Researcher: The target is UPF0342 protein FD14_GL002476 from Lactobacillaceae, or possibly one domain of it. Its site is mostly helical, with a short loop, and the binder is a 117-residue nanobody.

Target sequence: MADILATAGELRDQLASSEEFTALKAAYDAMKADQTAYDLFKDFQTVQLDLQQKQMQGQQLSEDDMKHAQELANKVGETDLIKALMDHEKGVNDLLAKLNAEITKPIQDLYRN

Starting nanobody: EVQLVESGGGLVQTGGSLRLSCTASGSIESFESMGWYRQVPGTQYELVAGISGVGTITYEDSVKGRFTISRDNAKNTLYLQMNSLKPEDTGMYYCAGKGYLPSYPSWGQGTQVTVSS

A model of the two together, with the target as the first chain:
């Protein structure tokens, strides 16, 4: 019987060497080299993680939280280095979505019926 | 990147029905989960209904049995069927999606639902 975790390790290694991940890493390194872009991106990440934690804990999201998140999203959308990074995040996200759909197909089929 | 646009809001009387649509500019399968939130300006946002990638559906207690969330992957659209509407359901309804990366969420701009007495 194949070890599912060993197979997952092979998938991880293929992801790490994929064109999608390599492009993401290059874009991240380019953004990180610009301190202003890097600081803004880290602020954006912090706010997104905070909102996600409140959602997972069943907490309501305040109007101020959402306004602040929108303000940071607007600044991020005006920053070329971060936009380039987020374009490559889309590539990796789409790959992860396809992998997840393939792996969880038996579960999805079970719940569909 | 992936933009979400809500539609289908409007004015309806108590007991009426509305169907909200949320159309994505890309594949909704790019989201690990999606959901509908609502808010009366000046108040907190509350999760109304959610659907995960594996099909798990969650409803806020006050809408159970009245609202139905669903999605059509071929049309890249998330729906919220709202039946037996009450004045308490009045608010701005937002579509949201959570991707597989921590910094990859999307939110729509909202559609107004107003339920009159």
């Amino acid at each position: 019987m194949a070890d599912i975790l060993a197979t997952a390790g092979e998938l991880r290694d293929q992801l790490a060497s994929s064109e999608e991940f390599t492009a993401l890493k290059a874009a991240y390194d380019a953004m990180k080299a610009d301190q202003t872009a890097y600081d803004l991106f880290k602020d954006f990440q912090t706010v997104q993680l905070d909102l996600q934690q409140k959602q997972m804990q069943g907490q309501q999201l305040s109007e101020d939280d959402m306004k602040h998140a929108q303000e940071l999203a607007n600044k991020v959308g005006e920053t070329d280095l971060i936009k380039a990074l987020m374009d490559h995040e889309k590539g990796v996200n789409d790959l992860l979505a396809k992998l997840n759909a393939e792996i969880t197909k038996p579960i999805q089929d079970l719940y569909r019926n | 990147e992936v933009q979400l646009v809500e539609s289908g809001g409007g004015l309806v009387q108590t007991g009426g029905s509305l169907r909200l649509s949320c159309t994505a500019s890309g594949s909704i399968e790019s989201f690990e989960s999606m959901g509908w939130y609502r808010q009366v300006p000046g108040t907190q946002y509350e999760l109304v209904a959610g659907i995960s990638g594996v099909g798990t559906i969650t409803y806020e207690d006050s809408v159970k049995g009245r609202f139905t969330i669903s999605r059509d992957n071929a049309k890249n659209t998330l729906y919220l069927q709202m039946n037996s509407l009450k004045p308490e359901d009045t608010g701005m309804y937002y579509c949201a999606g959570k991707g597989y990366l921590p910094s990859y969420p999307s939110w729509g701009q909202g559609t107004q639902v107003t339920v009159s007495s």

How do they meet?

Modeller: These structures and binding effects are model predictions, so experiments might show something different. Numbering runs sequentially along each chain, without an antibody scheme. The binder's CDR3 loop touches two helical stretches of the target, around Q48 to Q52 and E89 to N100. Its framework meets the target near L61, and CDR1 reaches target N93 and D94.

Researcher: In the first round, does binding survive V54→A/S103→I intact?

Modeller: No, it is predicted to weaken, so the starting design remains the parent, the best so far. In CDR2, alanine loses valine's packing against target T104 and I107. In CDR3, isoleucine trades a hydrogen bond to target E89 for contact with F41, Q45 and L49. Either mutation could be responsible.

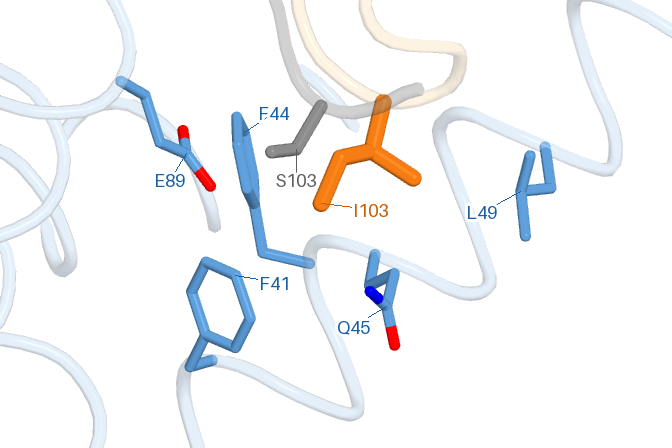
S103→I near target F41, Q45, L49 and E89, with the old side chain gray, the new orange and target residues blue. Dashes in these pictures mark polar contacts in a single prediction; the text follows the consensus of the predictions, so the two can differ.

Researcher: Is the G53→H version a better binder than the parent?

Modeller: No, they are predicted to be on par, and the parent stays. This CDR2 glycine only grazes target Q108, while histidine rests against target N100 and hydrogen-bonds to it. The added contact brings no evident benefit.

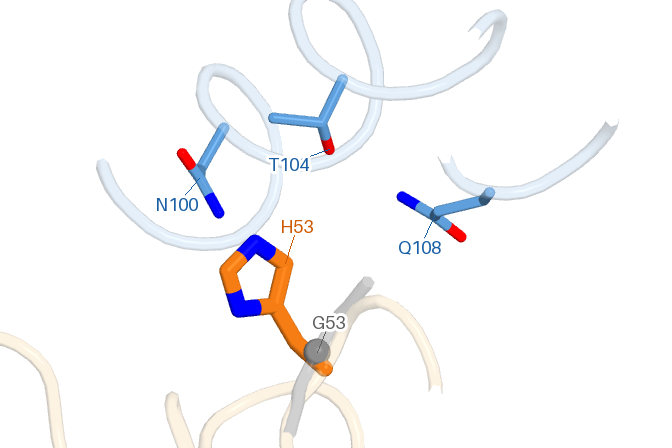
G53→H beside target N100, T104 and Q108.

Researcher: Does Y100→T raise, lower or preserve binding?

Modeller: It lowers predicted binding sharply. This CDR3 tyrosine lies across target N93, L96, A97 and N100, hydrogen-bonding to N100 and, through its backbone, to N93. With threonine, the binder cannot be placed reliably. A short, branched side chain probably cannot cover that stretch of helix.

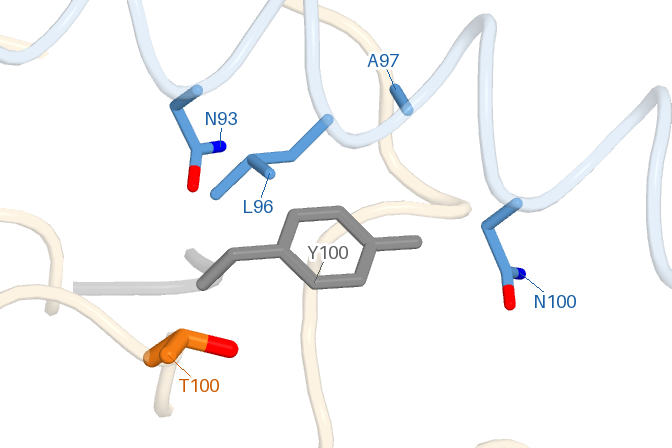
Y100→T beside target N93, L96, A97 and N100.

Researcher: If we introduce K98→R/P105→Y, should we expect improvement?

Modeller: Yes, a large improvement is expected, and this becomes the parent. Both positions are in CDR3. Arginine keeps lysine's contact with target Q52 and also reaches M56. Where proline touches only target Q48, tyrosine spreads over Q48, L51, Q52 and Q55, with a backbone hydrogen bond to Q48. It also bonds to target Q55, as binder Y37 stops doing so. That coverage plausibly helps, though this round cannot separate the mutations.

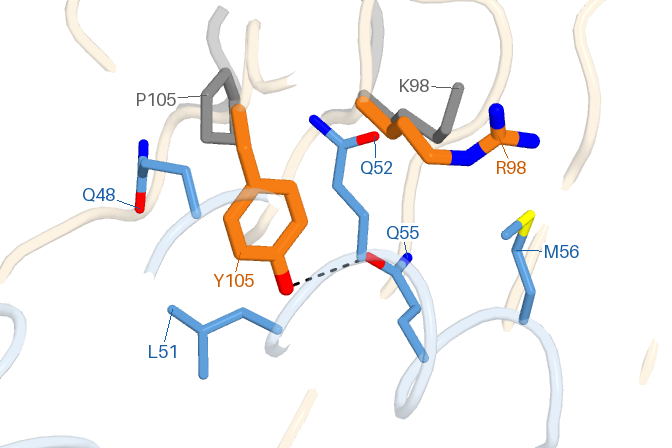
K98→R/P105→Y beside target Q48, L51, Q52, Q55 and M56.

Researcher: Does binding survive Y100→K intact?

Modeller: No, modelled binding weakens greatly, and no dependable arrangement emerges. Lysine is long, but flexible and charged, so it is probably a poor substitute for a flat ring over target L96 and A97.

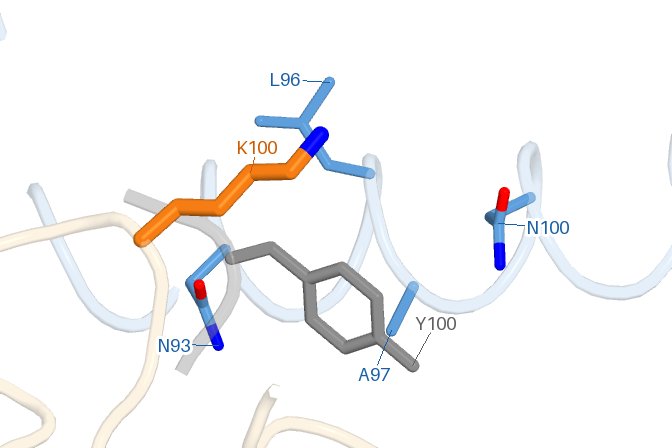
Y100→K with target N93, L96, A97 and N100.

Researcher: Does Y105→H make a better binder than the parent?

Modeller: No, it is predicted to be a poorer one. Histidine still touches target Q48 and Q52 and hydrogen-bonds to Q48, but loses L51 and Q55. Binder L101 also loses its backbone bond to target N93. Tyrosine's longer reach seems to matter.

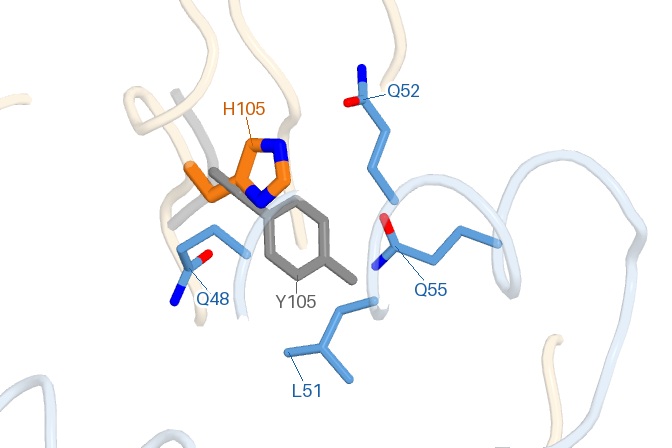
Y105→H beside target Q48, L51, Q52 and Q55.

Researcher: Tell me whether L101→Y raises, lowers or preserves binding.

Modeller: It lowers computed binding by a wide margin. This CDR3 leucine nestles among target E89, V92, N93 and L96. Tyrosine keeps the backbone bond to N93 but packs against L96 alone, suggesting that the space suits a compact aliphatic group better than a long ring.

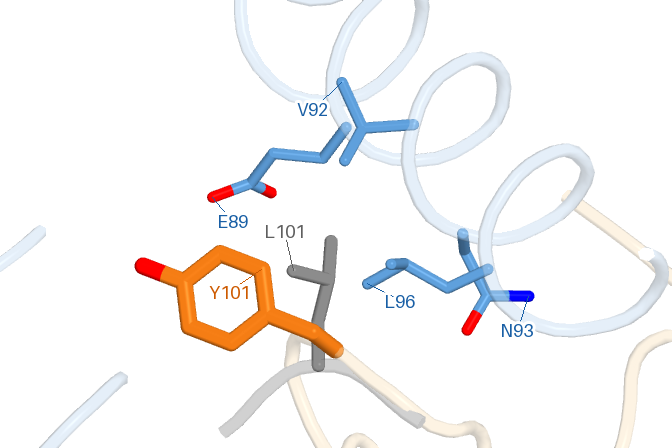
L101→Y among target E89, V92, N93 and L96.

Researcher: Should we expect S103→A to improve the binder?

Modeller: Yes, improvement is expected, and it is carried forward. Alanine keeps serine's packing against target Q45 and L49 and gains a backbone hydrogen bond to Q52. In this parent, serine has no steady hydrogen bond to the target, so shedding its hydroxyl may spare the cost of burying a polar group.

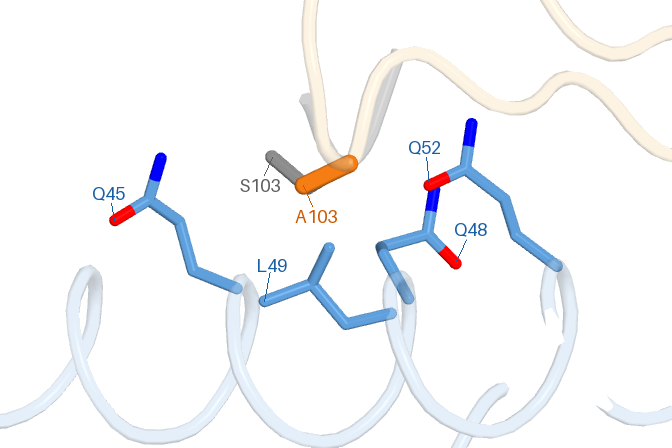
S103→A beside target Q45, Q48, L49 and Q52.

Researcher: Does binding come through Y100→L intact?

Modeller: No, it is predicted to weaken severely, leaving the binder's placement uncertain. Leucine is hydrophobic, but that alone apparently cannot replace tyrosine's fit against target L96, A97 and N100.

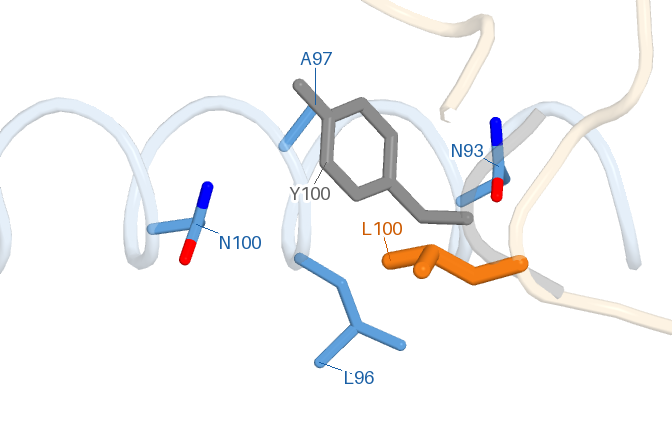
Y100→L near target N93, L96, A97 and N100.

Researcher: Is the R98→S version better than the parent?

Modeller: Yes, it is the better binder in the predictions and becomes the parent. Arginine's packing against target Q52 and M56 gives way to a hydrogen bond with Q52. The backbones of binder L101 and A103 gain bonds to target Q52 and Q48, respectively. Binder W107 exchanges target L61 for F44, and binder Y105 loses its packing against Q48. The smaller residue may let CDR3 settle differently along the helix.

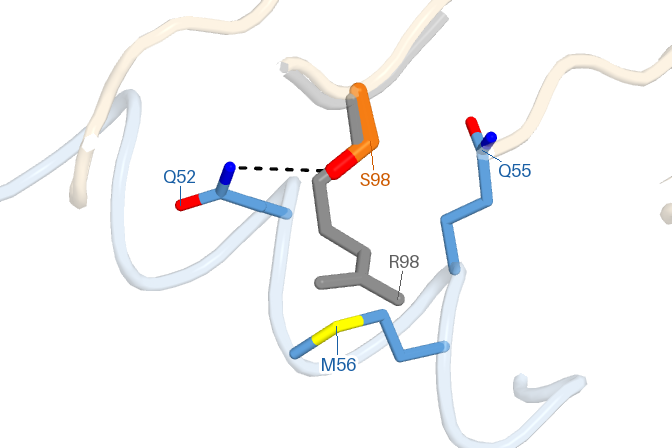
R98→S beside target Q52, Q55 and M56.

Researcher: Does A103→R/Y105→P raise, lower or preserve binding?

Modeller: It lowers modelled binding greatly. Arginine forms a salt bridge with target E89 but gives up alanine's packing and its backbone bonds to Q48 and Q52. Proline merely brushes target Q55, losing tyrosine's broad contact. The salt bridge seems insufficient compensation, though each mutation's share is unknown.

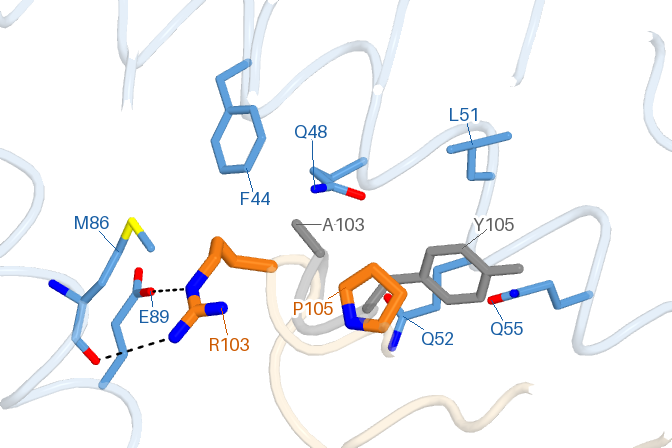
A103→R/Y105→P near target Q48, L51, Q52, Q55 and E89.

Researcher: If we introduce Y100→W/P102→Y, should the binder improve?

Modeller: No, expect a decline. Tryptophan keeps tyrosine's contacts and adds packing against target N93. At CDR3 position 102, proline hardly meets the target, whereas tyrosine lies against its Q45 and L49. Binder L101 loses target V92, so the added bulk may disturb its seating, but neither mutation is isolated.

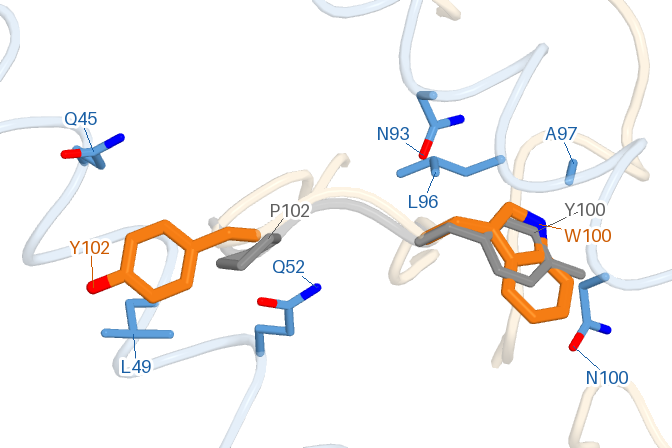
Y100→W/P102→Y near target Q45, L49, N93, L96 and N100.

Researcher: Does binding survive S33→M intact?

Modeller: Yes, predicted binding is about the same, and the parent stays. This CDR1 serine skims target Q55, while methionine contacts Q55 and M56 and bonds to Q55 through its backbone. Other contacts appear too, but binder S98 and A103 lose bonds to target Q52 and Q48, respectively, so gains and losses may cancel.

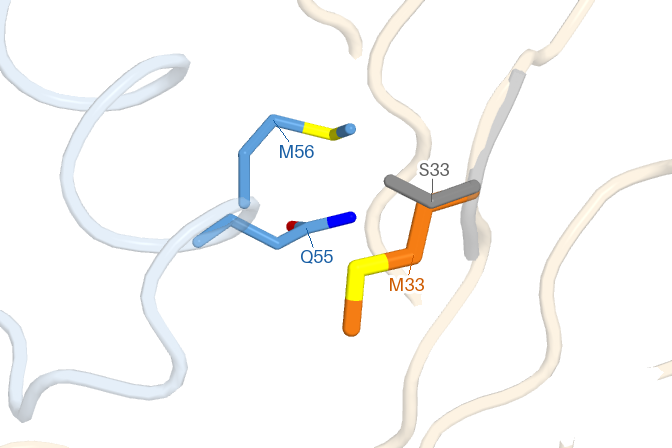
S33→M beside target Q55 and M56.

Researcher: Is Y100→F/P102→I a better binder than the parent?

Modeller: No, it is predicted to be far poorer. Phenylalanine covers tyrosine's patch, and isoleucine reaches target Q45 and Q48. However, the binder shifts, and its L101 loses both the backbone bond to target Q52 and contact with L96. The missing hydroxyl, the loss of proline's rigidity, or both could be responsible.

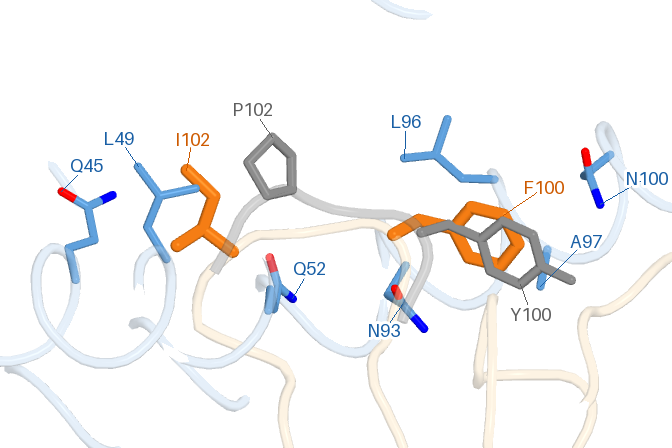
Y100→F/P102→I near target Q45, Q52, N93, L96 and N100.

Researcher: Does S30→Y/Y100→V raise, lower or preserve binding?

Modeller: It lowers predicted binding steeply, with no trustworthy structure to inspect. In the parent, S30 in CDR1 hydrogen-bonds to target D94 and, by its backbone, to N93. Losing the ring at binder position 100 could be enough, judging by earlier rounds, so the effect of S30→Y remains unknown.

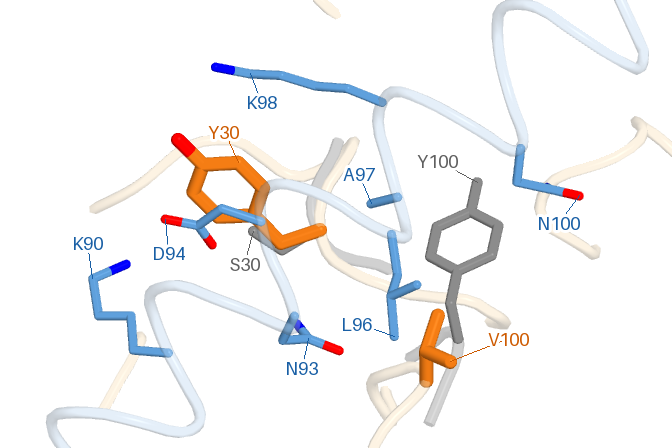
S30→Y/Y100→V near target N93, D94, L96, A97 and N100.

Researcher: Should we expect an improvement from G99→R?

Modeller: No, expect a large decline. This CDR3 glycine scarcely contacts the target, while arginine meets target N93 and makes a backbone bond to Q52. Yet binder S30 and L101 lose their bonds to target D94 and Q52, and binder V2 leaves target K90. Glycine may permit a loop shape that arginine distorts.

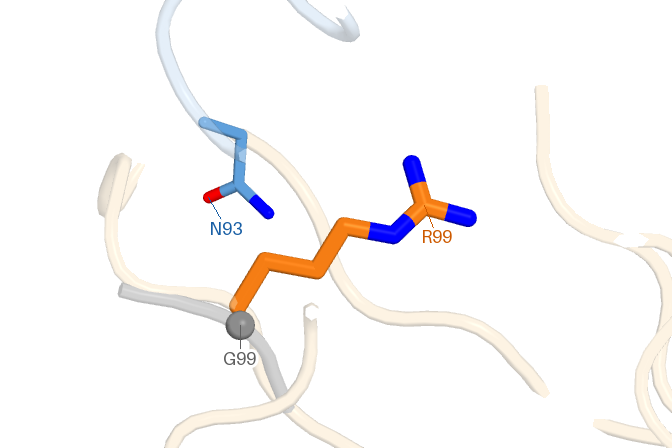
G99→R beside target N93.

Researcher: Does binding stay intact with Y105→E?

Modeller: No, it weakens in the predictions. Glutamate touches target Q52 and bonds to its backbone, but loses tyrosine's contacts with Q48, L51 and Q55. Binder W107 also loses target F44 and L51. As with histidine, a smaller polar group seems unable to span this surface.

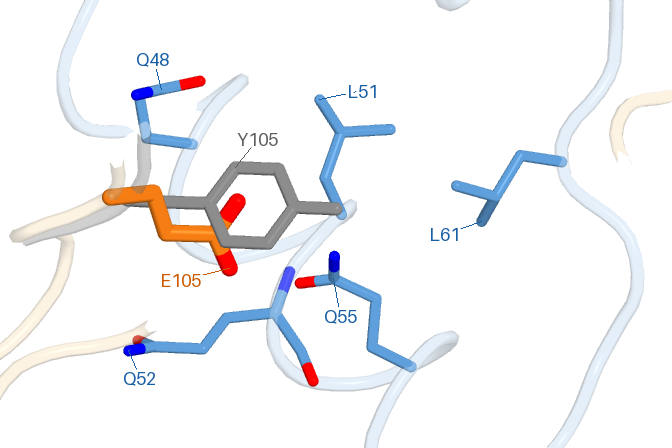
Y105→E beside target Q48, L51, Q52 and Q55.

Researcher: Is the S30→D version a better binder?

Modeller: No, it is modelled as on par, so serine stays. Aspartate keeps the backbone bond to target N93 and gains a salt bridge with K90. But serine's hydrogen bond to target D94 is replaced by two neighbouring negative charges, which may offset the gain.

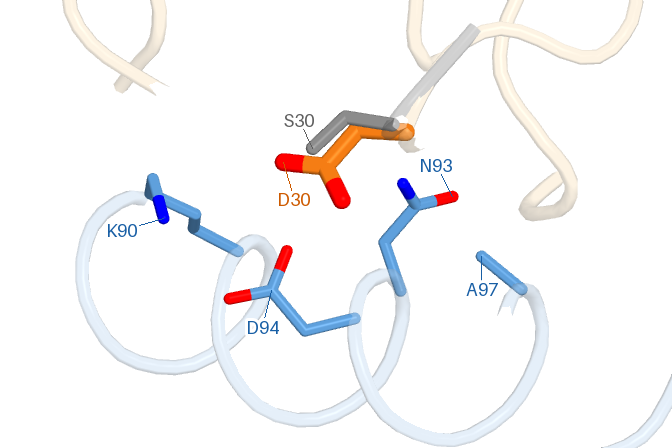
S30→D near target K90, N93 and D94.

Researcher: Does Y100→R raise, lower or preserve binding?

Modeller: It lowers expected binding sharply. Arginine retains the backbone bond to target N93 and packing against L96 and A97, losing only N100. That small change in contacts does not fully explain the drop.

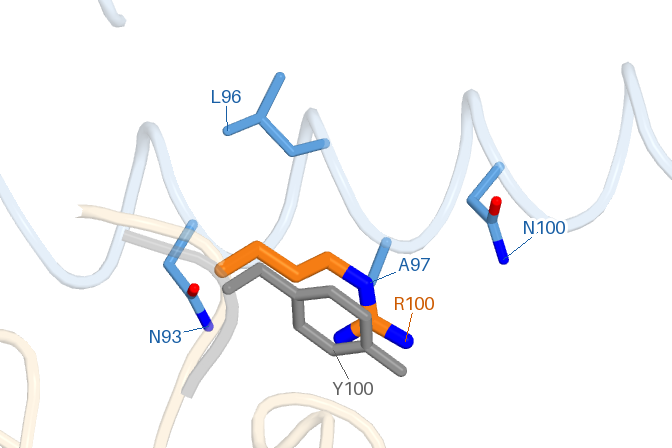
Y100→R with target N93, L96, A97 and N100.

Researcher: Which design is best overall?

Modeller: The one carrying K98→S/S103→A/P105→Y, with position 98 changed by way of arginine. It is predicted to bind far better than the start, and its interface is modelled with confidence.

Final sequence: EVQLVESGGGLVQTGGSLRLSCTASGSIESFESMGWYRQVPGTQYELVAGISGVGTITYEDSVKGRFTISRDNAKNTLYLQMNSLKPEDTGMYYCAGSGYLPAYYSWGQGTQVTVSS

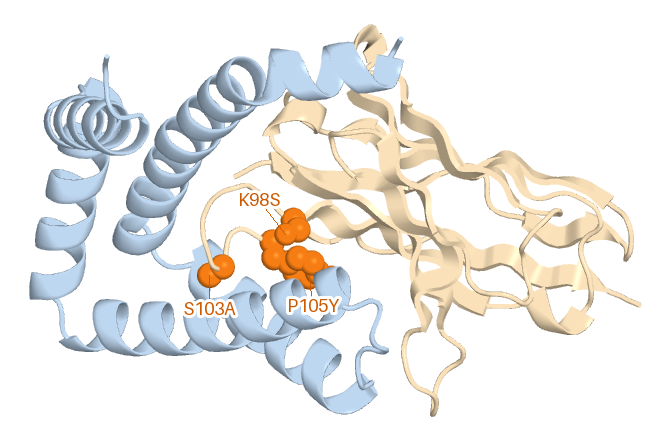
The final complex, with the target pale blue, the binder pale orange and side chains that differ from the start as orange spheres.

Researcher: What does this target want from a binder?

Modeller: The predictions favor a CDR3 that bridges both helical stretches. On one, binder Y100 covers target L96, A97 and N100, while binder L101 fits beside target V92. On the other, binder Y105 spans target L51, Q52 and Q55. Small residues are favored nearby, serine at 98 and alanine at 103, probably because they let the loop's backbone bond to target Q48 and Q52. Framework Y45 and W107 extend the interface around target M66, and binder S30 bonds to target N93 and D94.

The predictions also favor keeping binder G99 and, less certainly, P102, which is only changed alongside position 100. They argue against replacing either CDR3 tyrosine, putting tyrosine at 101 or, on evidence from paired mutations, adding bulk at 103. Extra contacts at binder positions 30, 33 and 53 bring no clear predicted gain, so weigh each new contact against what it displaces.